# Editing a nanobody against a Bacteroidota monooxygenase

The target is an antibiotic biosynthesis monooxygenase from Bacteroidota, or possibly one domain of it.

Target sequence: MIRIVKMTFKTEMIDQFIEVFEGAKPKIEALPGCSKVDLIQEINDPRIIMTQSIWESPEALEEYRHSELFKSTWAKTKILFDDKPQAWSLEKIR

Starting nanobody: QVQLQESGGGLVQAGGSLRLSCTTSGRLDDDYAISWFRQAPGEEREFVGAIFGSSGSTDYADSVKGRFTISRDNAKNTFYLQMNSLKTEDTAVYYCAALVRRGRDPADWDLYWGQGTQVTVSS

Modelled complex:
Amino acid sequence: MIRIVKMTFKTEMIDQFIEVFEGAKPKIEALPGCSKVDLIQEINDPRIIMTQSIWESPEALEEYRHSELFKSTWAKTKILFDDKPQAWSLEKIR
Amino acid sequence: QVQLQESGGGLVQAGGSLRLSCTTSGRLDDDYAISWFRQAPGEEREFVGAIFGSSGSTDYADSVKGRFTISRDNAKNTFYLQMNSLKTEDTAVYYCAALVRRGRDPADWDLYWGQGTQVTVSS
């Protein structure tokens, strides 16, 4: 299962977000049911950054989203936003 | 709606201690985090630490580890930030915030903020 989280940051806060993500990435990837977490950025608007993560199941993602790691990371990240985030849980169908 | 009120800020000498309080009103389920943030003049708001509702465990920024301790008193709906070995760089407005799962999208977690309390550390 693929999880996409789209975030829009204040321009001056982009570097701070990347620092927060770099601290969290190895910890998230070490969780049961997580195999990969990447950052991808919009090529025309650098304020738009998405996490692309791979989870073995929707249940594994839900356990992460209630974890202390998630709550800590999200609180640090949410203060940096310039717009509301969006998220999708996706299945590869082809 | 969760409302938060900080108190206990003031002037303290470097090396001293101060305890901040954050009183919550409204309902908190077990699945929350209470976080402390601070903002120095001309700076962005930065994370200080958090306490988690389900376990009571804590997490701290590296800059305050070993000096600051977060605790709670559930009977009083109050959370504490004990600040020891204070440094002049700890001078800031301190905010408590509640990270709470809200509403129609269980993936959405919202932050509810207090108004802040000033801490000034003099040398």

The site is mostly helical. Target Glu62, Arg65, His66, Glu68, Lys71, Lys76 and Lys78 offer charges and hydrogen bonds, while target Phe70, Trp74, Ala75 and Ile79 offer nonpolar surface. A loop and strand around target Pro85 lie alongside. The nanobody uses its framework and all three binding loops, CDR1 to CDR3. Numbering is sequential along each chain, without an antibody scheme.

All structures and outcomes here are computed, not measured in an assay. Each mutant is built from and compared with the working design, the best so far.

## Mutant 1

The binder takes tyrosine in place of Asp31 and glutamine in place of Trp109. In CDR1, Asp31 hydrogen-bonds to target His66 and forms a salt bridge with Lys71. In CDR3, Trp109 rests against target His66, Phe70 and Lys71.

The pair is predicted to weaken binding greatly. No reliable pose emerges, plausibly because a charge pair and a broad aromatic surface vanish together.

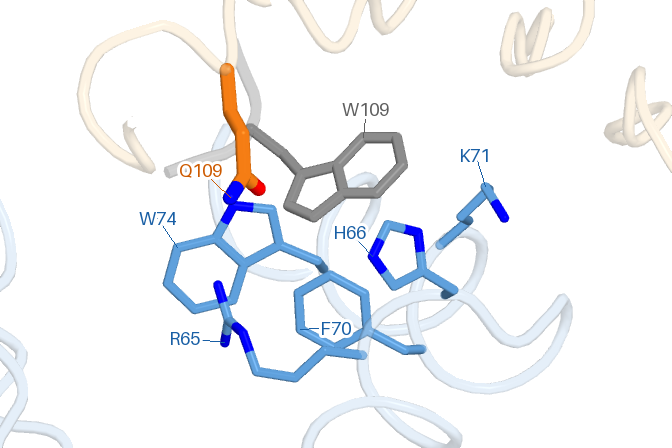
Glutamine (orange) in place of Trp109 (gray), laid onto the earlier pose, with target His66, Phe70 and Lys71 (blue). In every panel, a dashed line is a polar contact in that particular model; some don't hold up in repeat predictions, and the text doesn't count them.

## Mutant 2

Tyrosine in place of Asp31 now comes with aspartate in place of Trp109, altering the same contacts around target His66 and Lys71.

This mutant is predicted to bind far worse, and its placement is uncertain. Despite nearby target lysines, a carboxylate may be a poor substitute for a large ring.

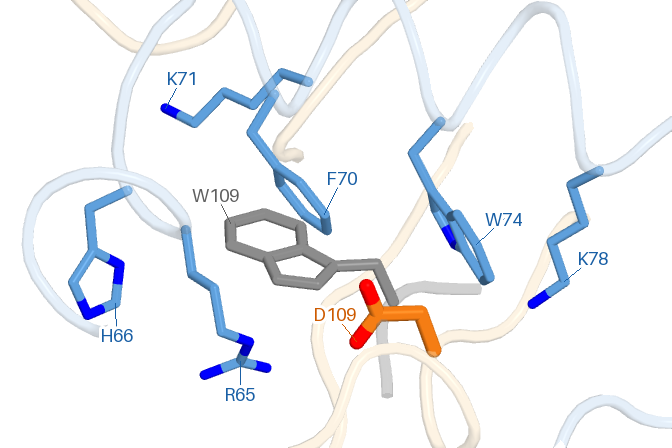
Aspartate in place of Trp109, with target Phe70, Lys71, Trp74 and Lys78.

## Mutant 3

The edits are tyrosine in place of Ser57, a CDR2 hydrogen-bond partner of target Glu68, and glycine in place of Trp109, the ring against target Phe70.

They are computed to be highly unfavorable, leaving no dependable pose. Losing Trp109 is the common thread so far, although it never changes alone.

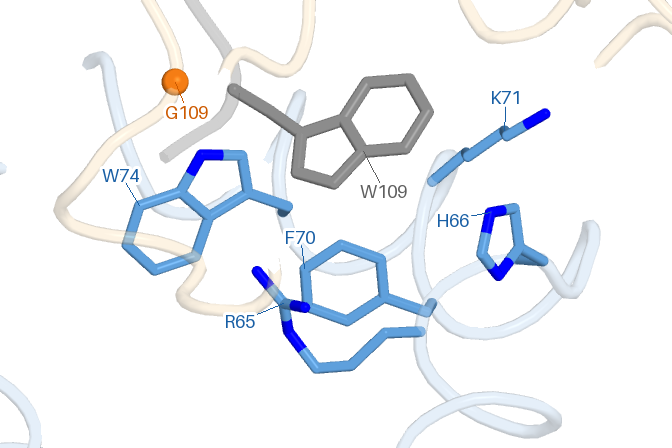
Glycine in place of Trp109, with target His66, Phe70 and Lys71.

## Mutant 4

This mutant has methionine in place of Phe52 and leucine in place of Asp108. Phe52, in CDR2, lies against target Glu68, Lys71 and Ser72, while Asp108 only grazes target Arg65.

The edits are predicted to destabilize the complex severely. New contacts cannot be assigned, but a flexible chain may cover the helix less well than a flat ring.

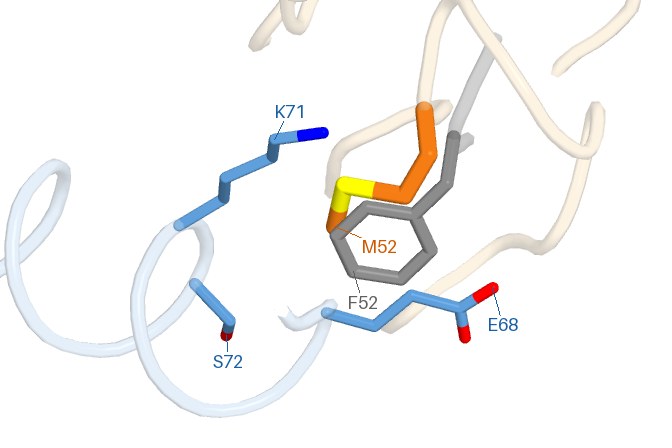
Methionine in place of Phe52, with target Glu68, Lys71 and Ser72.

## Mutant 5

CDR3 receives methionine in place of Arg101 and glutamine in place of Ala107. Arg101 pairs with target Glu62 and hydrogen-bonds to His66; Ala107 hardly reaches target Arg3.

Together they are predicted to strengthen binding, and both enter the working design. Met101 meets target Arg65 and Phe70, Gln107 meets target Lys84, and binder Pro106 settles against target Trp74 and Pro85. Broader packing may outweigh the lost salt bridge.

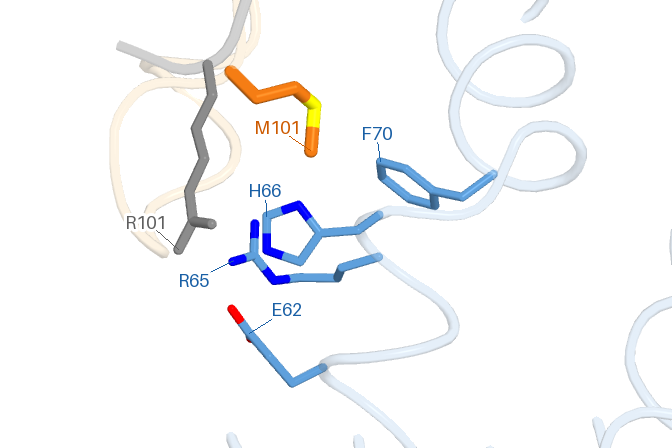
Methionine in place of Arg101, with target Glu62, Arg65, His66 and Phe70.

## Mutant 6

Next come isoleucine in place of Ser54, which brushes target Glu68, and alanine in place of Gln107, which touches target Lys84.

The result is predicted to bind much worse. Ile54 finds no lasting partner, Ala107 contacts target Lys84 and Pro85, and binder Met101 leaves target Phe70. An exposed nonpolar side chain or a shifted CDR3 could be responsible.

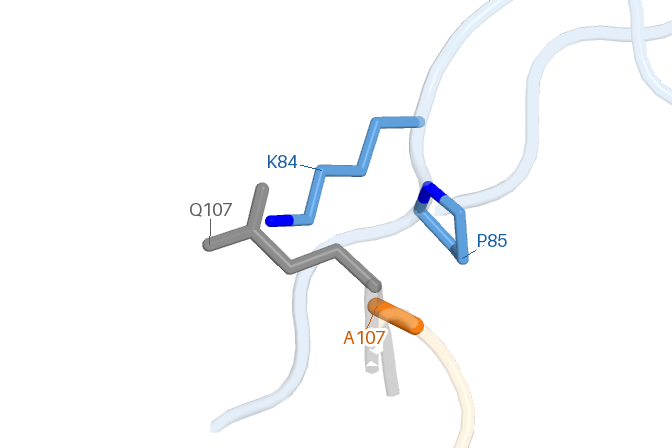
Alanine in place of Gln107, with target Lys84 and Pro85.

## Mutant 7

Methionine goes in place of Ile34, a CDR1 residue without steady target contact, and isoleucine in place of Pro106, which touches target Trp74, Pro85, Gln86 and Ala87.

Predicted binding is essentially unchanged, so neither is kept. Ile106 reaches target Val5, Phe70, Trp74 and Ala87, but binder Trp109 loses its packing with target Trp74, suggesting an even trade.

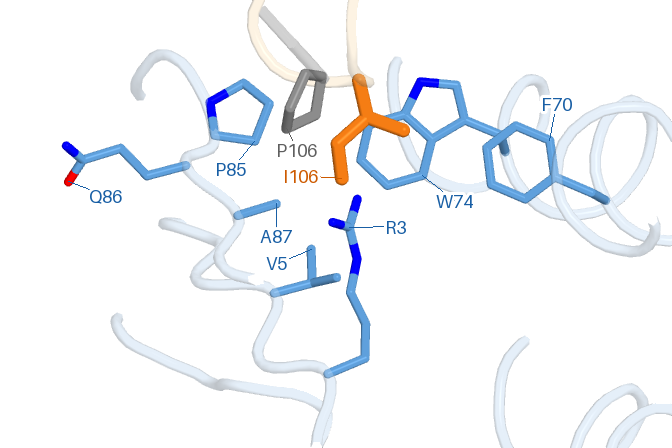
Isoleucine in place of Pro106, with target Val5, Phe70, Trp74 and Ala87.

## Mutant 8

The binder takes phenylalanine in place of Ser35, a CDR1 residue just reaching target Ala75, and proline in place of Gln107, beside target Lys84.

This pair is predicted to stabilize the complex and is carried forward. Phe35 spans target Lys71, Ser72 and Ala75, and Pro107 meets target Pro85. The aromatic ring probably fills spare room, while proline may stiffen CDR3.

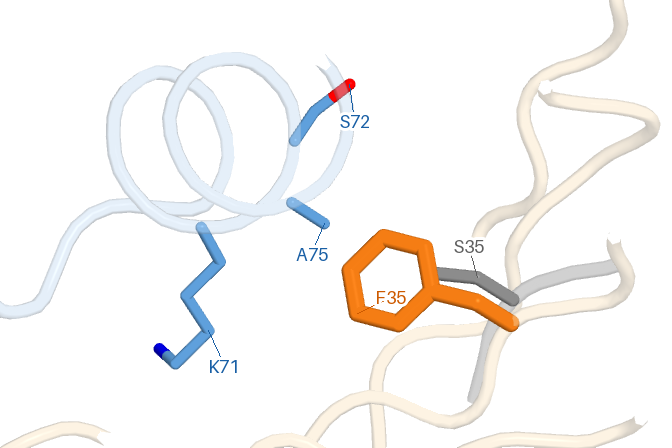
Phenylalanine in place of Ser35, with target Lys71, Ser72 and Ala75.

## Mutant 9

Serine in place of Phe35 accompanies asparagine in place of CDR3's Leu99. Both old side chains lean on target Lys71.

The combination is computed to be strongly unfavorable, with no trustworthy pose. Lysine has a long hydrocarbon stem, which small polar residues probably cover poorly.

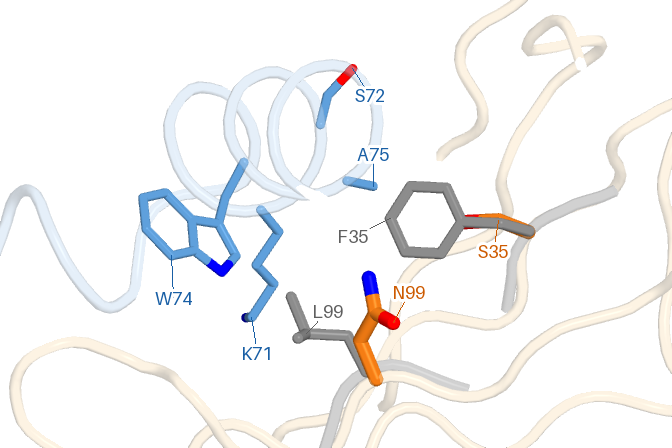
Serine in place of Phe35 and asparagine in place of Leu99, with target Lys71 and Ala75.

## Mutant 10

Here asparagine stands in place of Phe52, which covers target Glu68 and Lys71, and phenylalanine in place of Pro106, now without a steady partner.

The edits are predicted to weaken binding. Phe106 reaches target Arg3 and Ala87, while Asn52 retains only target Glu68. The added packing apparently cannot repay the loss at Lys71.

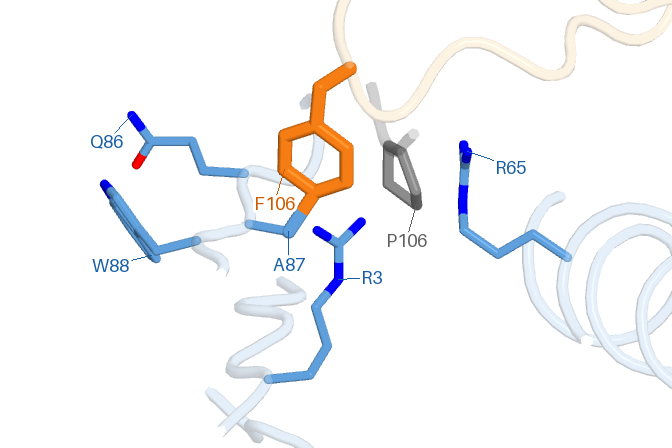
Phenylalanine in place of Pro106, with target Arg3 and Ala87 and the old binder laid onto the new pose.

## Mutant 11

CDR2 receives arginine in place of Phe52, next to target Glu68 and Lys71, and tryptophan in place of Asp59, which forms a salt bridge with target Lys76.

Far worse binding is predicted, and the pose is unresolved. Adding positive charge and removing negative charge near target lysines may explain it.

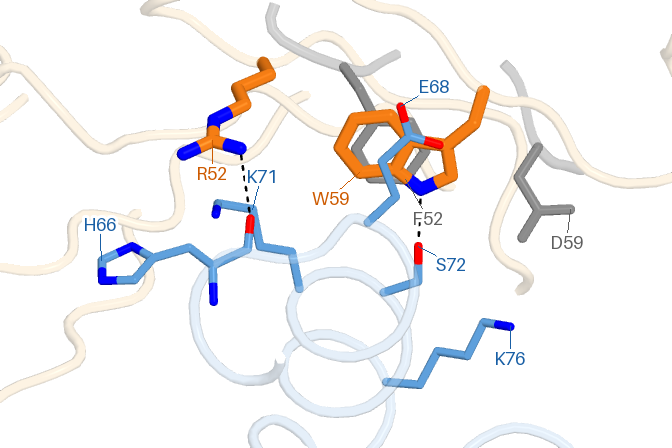
Arginine in place of Phe52 and tryptophan in place of Asp59, with target Glu68, Lys71 and Lys76.

## Mutant 12

The edits are asparagine in place of Ser55, which hydrogen-bonds to target Glu68, and aspartate in place of Leu99, which touches target Lys71.

They are predicted to destabilize the complex greatly. Asn55 keeps the hydrogen bond and Asp99 pairs with target Lys78, but binder positions 33 and 99 stop packing against target Lys71. A salt bridge seems poor compensation for that nonpolar cover.

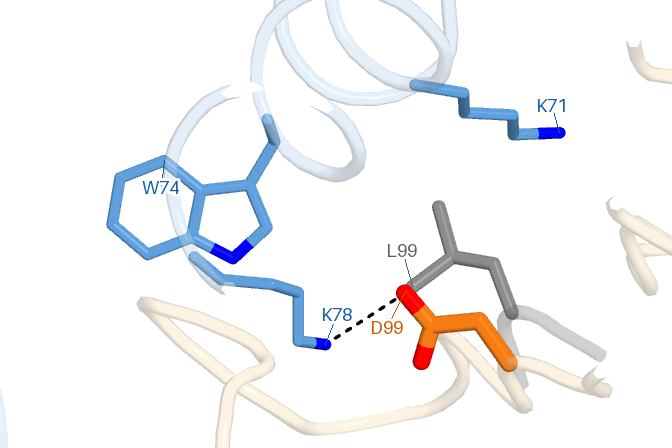
Aspartate in place of Leu99, with target Lys71, Trp74 and Lys78.

## Mutant 13

Arginine in place of Phe52 is paired with tyrosine in place of Pro107. The former residues touch target Glu68 and Lys71, and target Pro85, respectively.

This is computed to be very unfavorable, and no credible pose results. The recurring loss of Phe52 is suspect, though tyrosine's bulk may contribute.

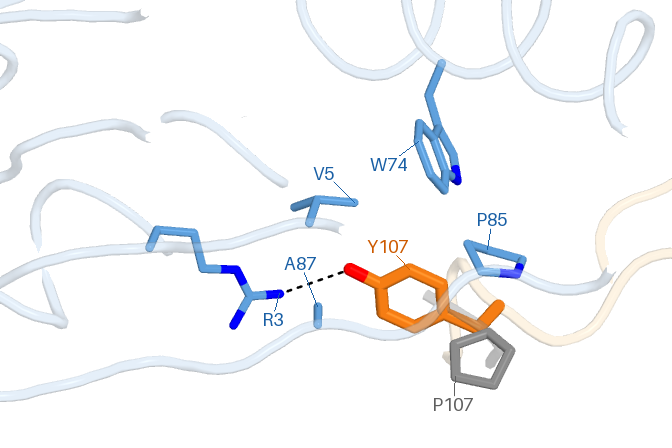
Tyrosine in place of Pro107, with target Trp74, Pro85 and Ala87.

## Mutant 14

Leucine goes in place of both Phe35 and Phe52, which between them cover target Glu68, Lys71, Ser72 and Ala75.

The mutant is predicted to bind far worse. Leu52 keeps target Glu68 and Lys71, but Leu35 holds only target Ala75. Nonpolar character alone appears insufficient; reach and shape probably matter too.

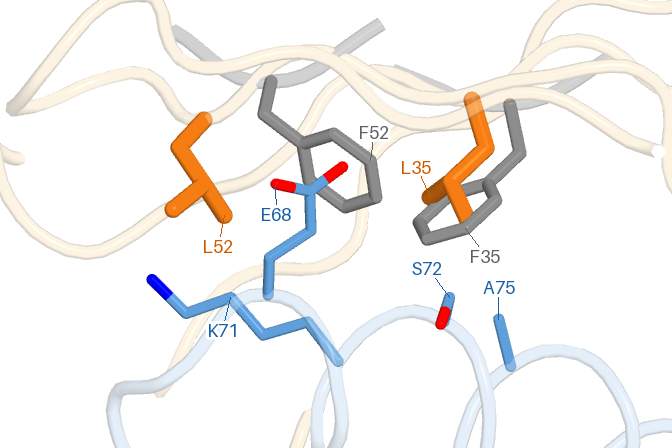
Leucine in place of Phe35 and Phe52, with target Glu68, Lys71, Ser72 and Ala75.

## Mutant 15

CDR3 takes asparagine in place of Leu99, beside target Lys71, and aspartate in place of Leu111, which lies against target Ala75 and Lys78.

These edits are predicted to weaken binding. Asn99 has no stable partner, while Asp111 forms a salt bridge with target Lys78. Again, charge pairing seems not to replace leucine packing.

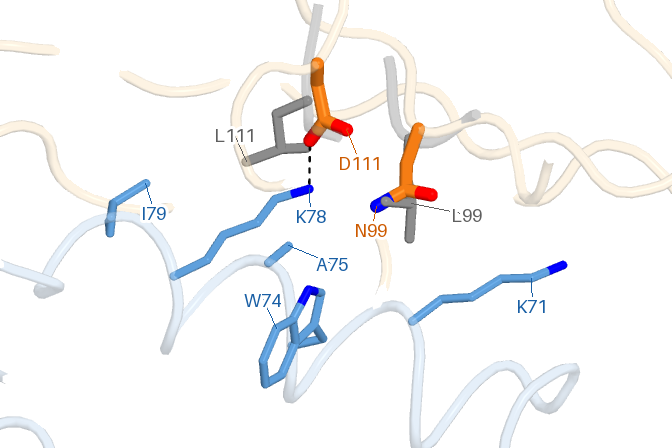
Asparagine in place of Leu99 and aspartate in place of Leu111, with target Lys71, Ala75 and Lys78.

## Mutant 16

This mutant carries leucine in place of Tyr32, which skims target Lys71, and glutamate in place of Pro106, which lacks steady contact.

The computed effect is about neutral, and the working design stays. Leu32 makes no lasting contact. Glu106 gains a backbone hydrogen bond with target Arg65 and binder Asp108 pairs with target Lys78, but packing lost elsewhere may cancel these gains.

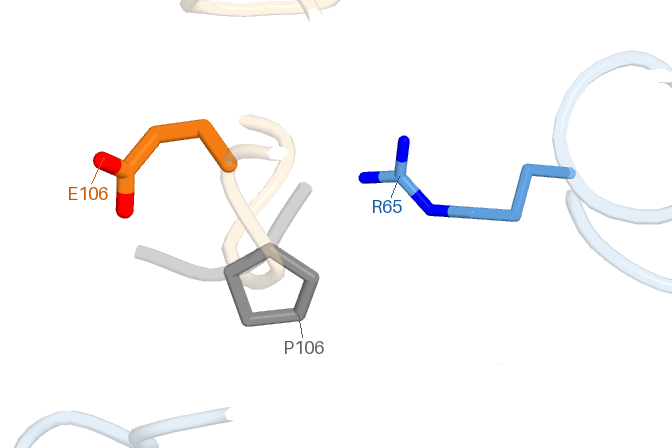
Glutamate in place of Pro106, with target Arg65 and the old binder laid onto the new pose.

## Mutant 17

Threonine comes in place of Asp59, the partner of target Lys76, and methionine in place of Pro107, the neighbor of target Pro85.

The mutant is predicted to bind about equally well and is not kept. Thr59 loses the salt bridge, while Met107 spreads across target Val5, Trp74 and Pro85 through Ala87. The effects may offset each other, or both may be small.

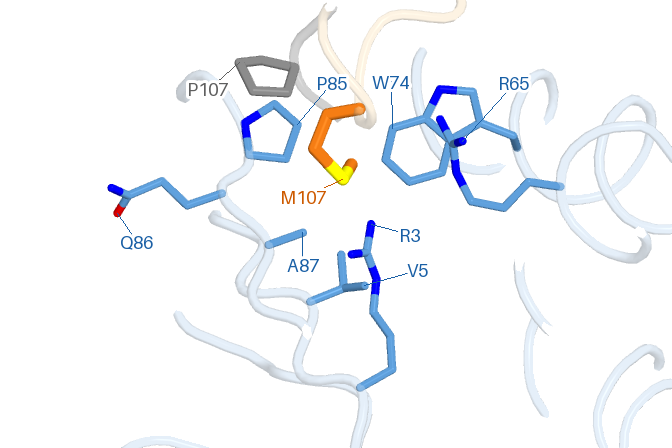
Methionine in place of Pro107, with target Val5, Trp74 and Pro85 and the old binder laid onto the new pose.

## Mutant 18

The edits are arginine in place of Met101, now against target His66 and Lys71, and aspartate in place of the unengaged Pro106.

They are computed to be favorable, and both are kept. Arg101 regains its bonds to target Glu62 and His66. Asp106 and binder Pro107 make backbone hydrogen bonds with target Arg65, and binder Asp108 hydrogen-bonds to target Trp74. This network may outweigh repulsion between binder Arg101 and target Arg65, and between binder Arg102 and target Lys78.

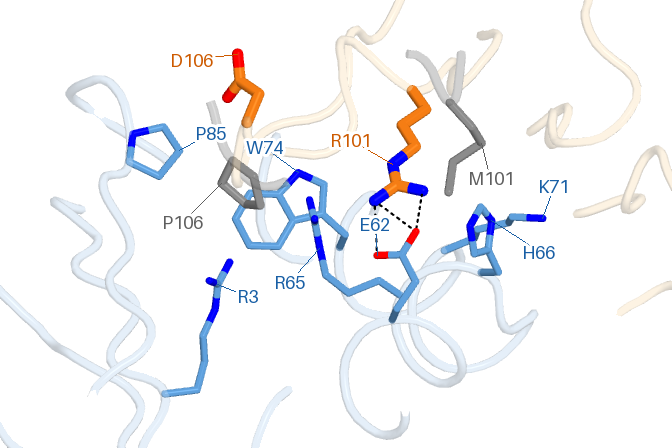
Arginine in place of Met101 and aspartate in place of Pro106, with target Glu62, Arg65, His66 and Trp74.

## The final design and what the target wants

Mutant 18 is the best overall and is predicted to bind far better than the start. It has phenylalanine in place of Ser35, aspartate in place of Pro106 and proline in place of Ala107.

Final nanobody: QVQLQESGGGLVQAGGSLRLSCTTSGRLDDDYAIFWFRQAPGEEREFVGAIFGSSGSTDYADSVKGRFTISRDNAKNTFYLQMNSLKTEDTAVYYCAALVRRGRDDPDWDLYWGQGTQVTVSS

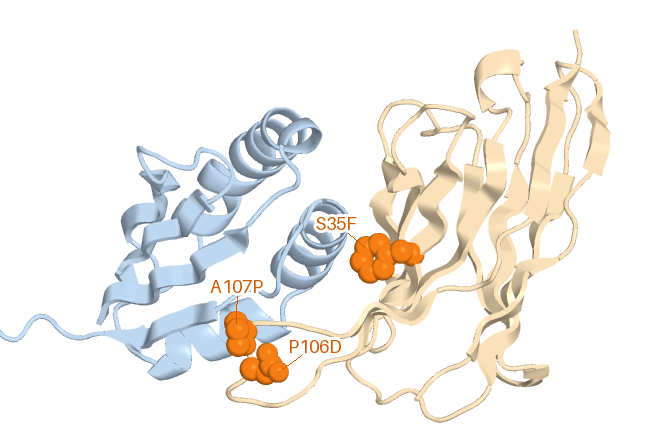
The final complex, with the target pale blue, the binder pale orange and side chains that differ from the start as orange spheres.

Because edits come in pairs, lessons about single positions are inferences. The predictions chiefly favor nonpolar cover around target Lys71, from binder Phe35, Phe52, Trp109 and Leu99, extended by Leu111 against target Lys78. Framework Phe37, Phe47 and Trp113 add packing but are untested.

Around this core, the favored design has polar partners: binder Asp31 for target His66 and Lys71, Ser55 and Ser57 for target Glu68, and Arg101 for target Glu62. Binder positions 106 and 107 look more tolerant, with aspartate and proline in the best combination.

The predictions argue against shrinking the core aromatics, putting arginine at position 52, or trading the interface leucines for polar residues, even when a new salt bridge forms.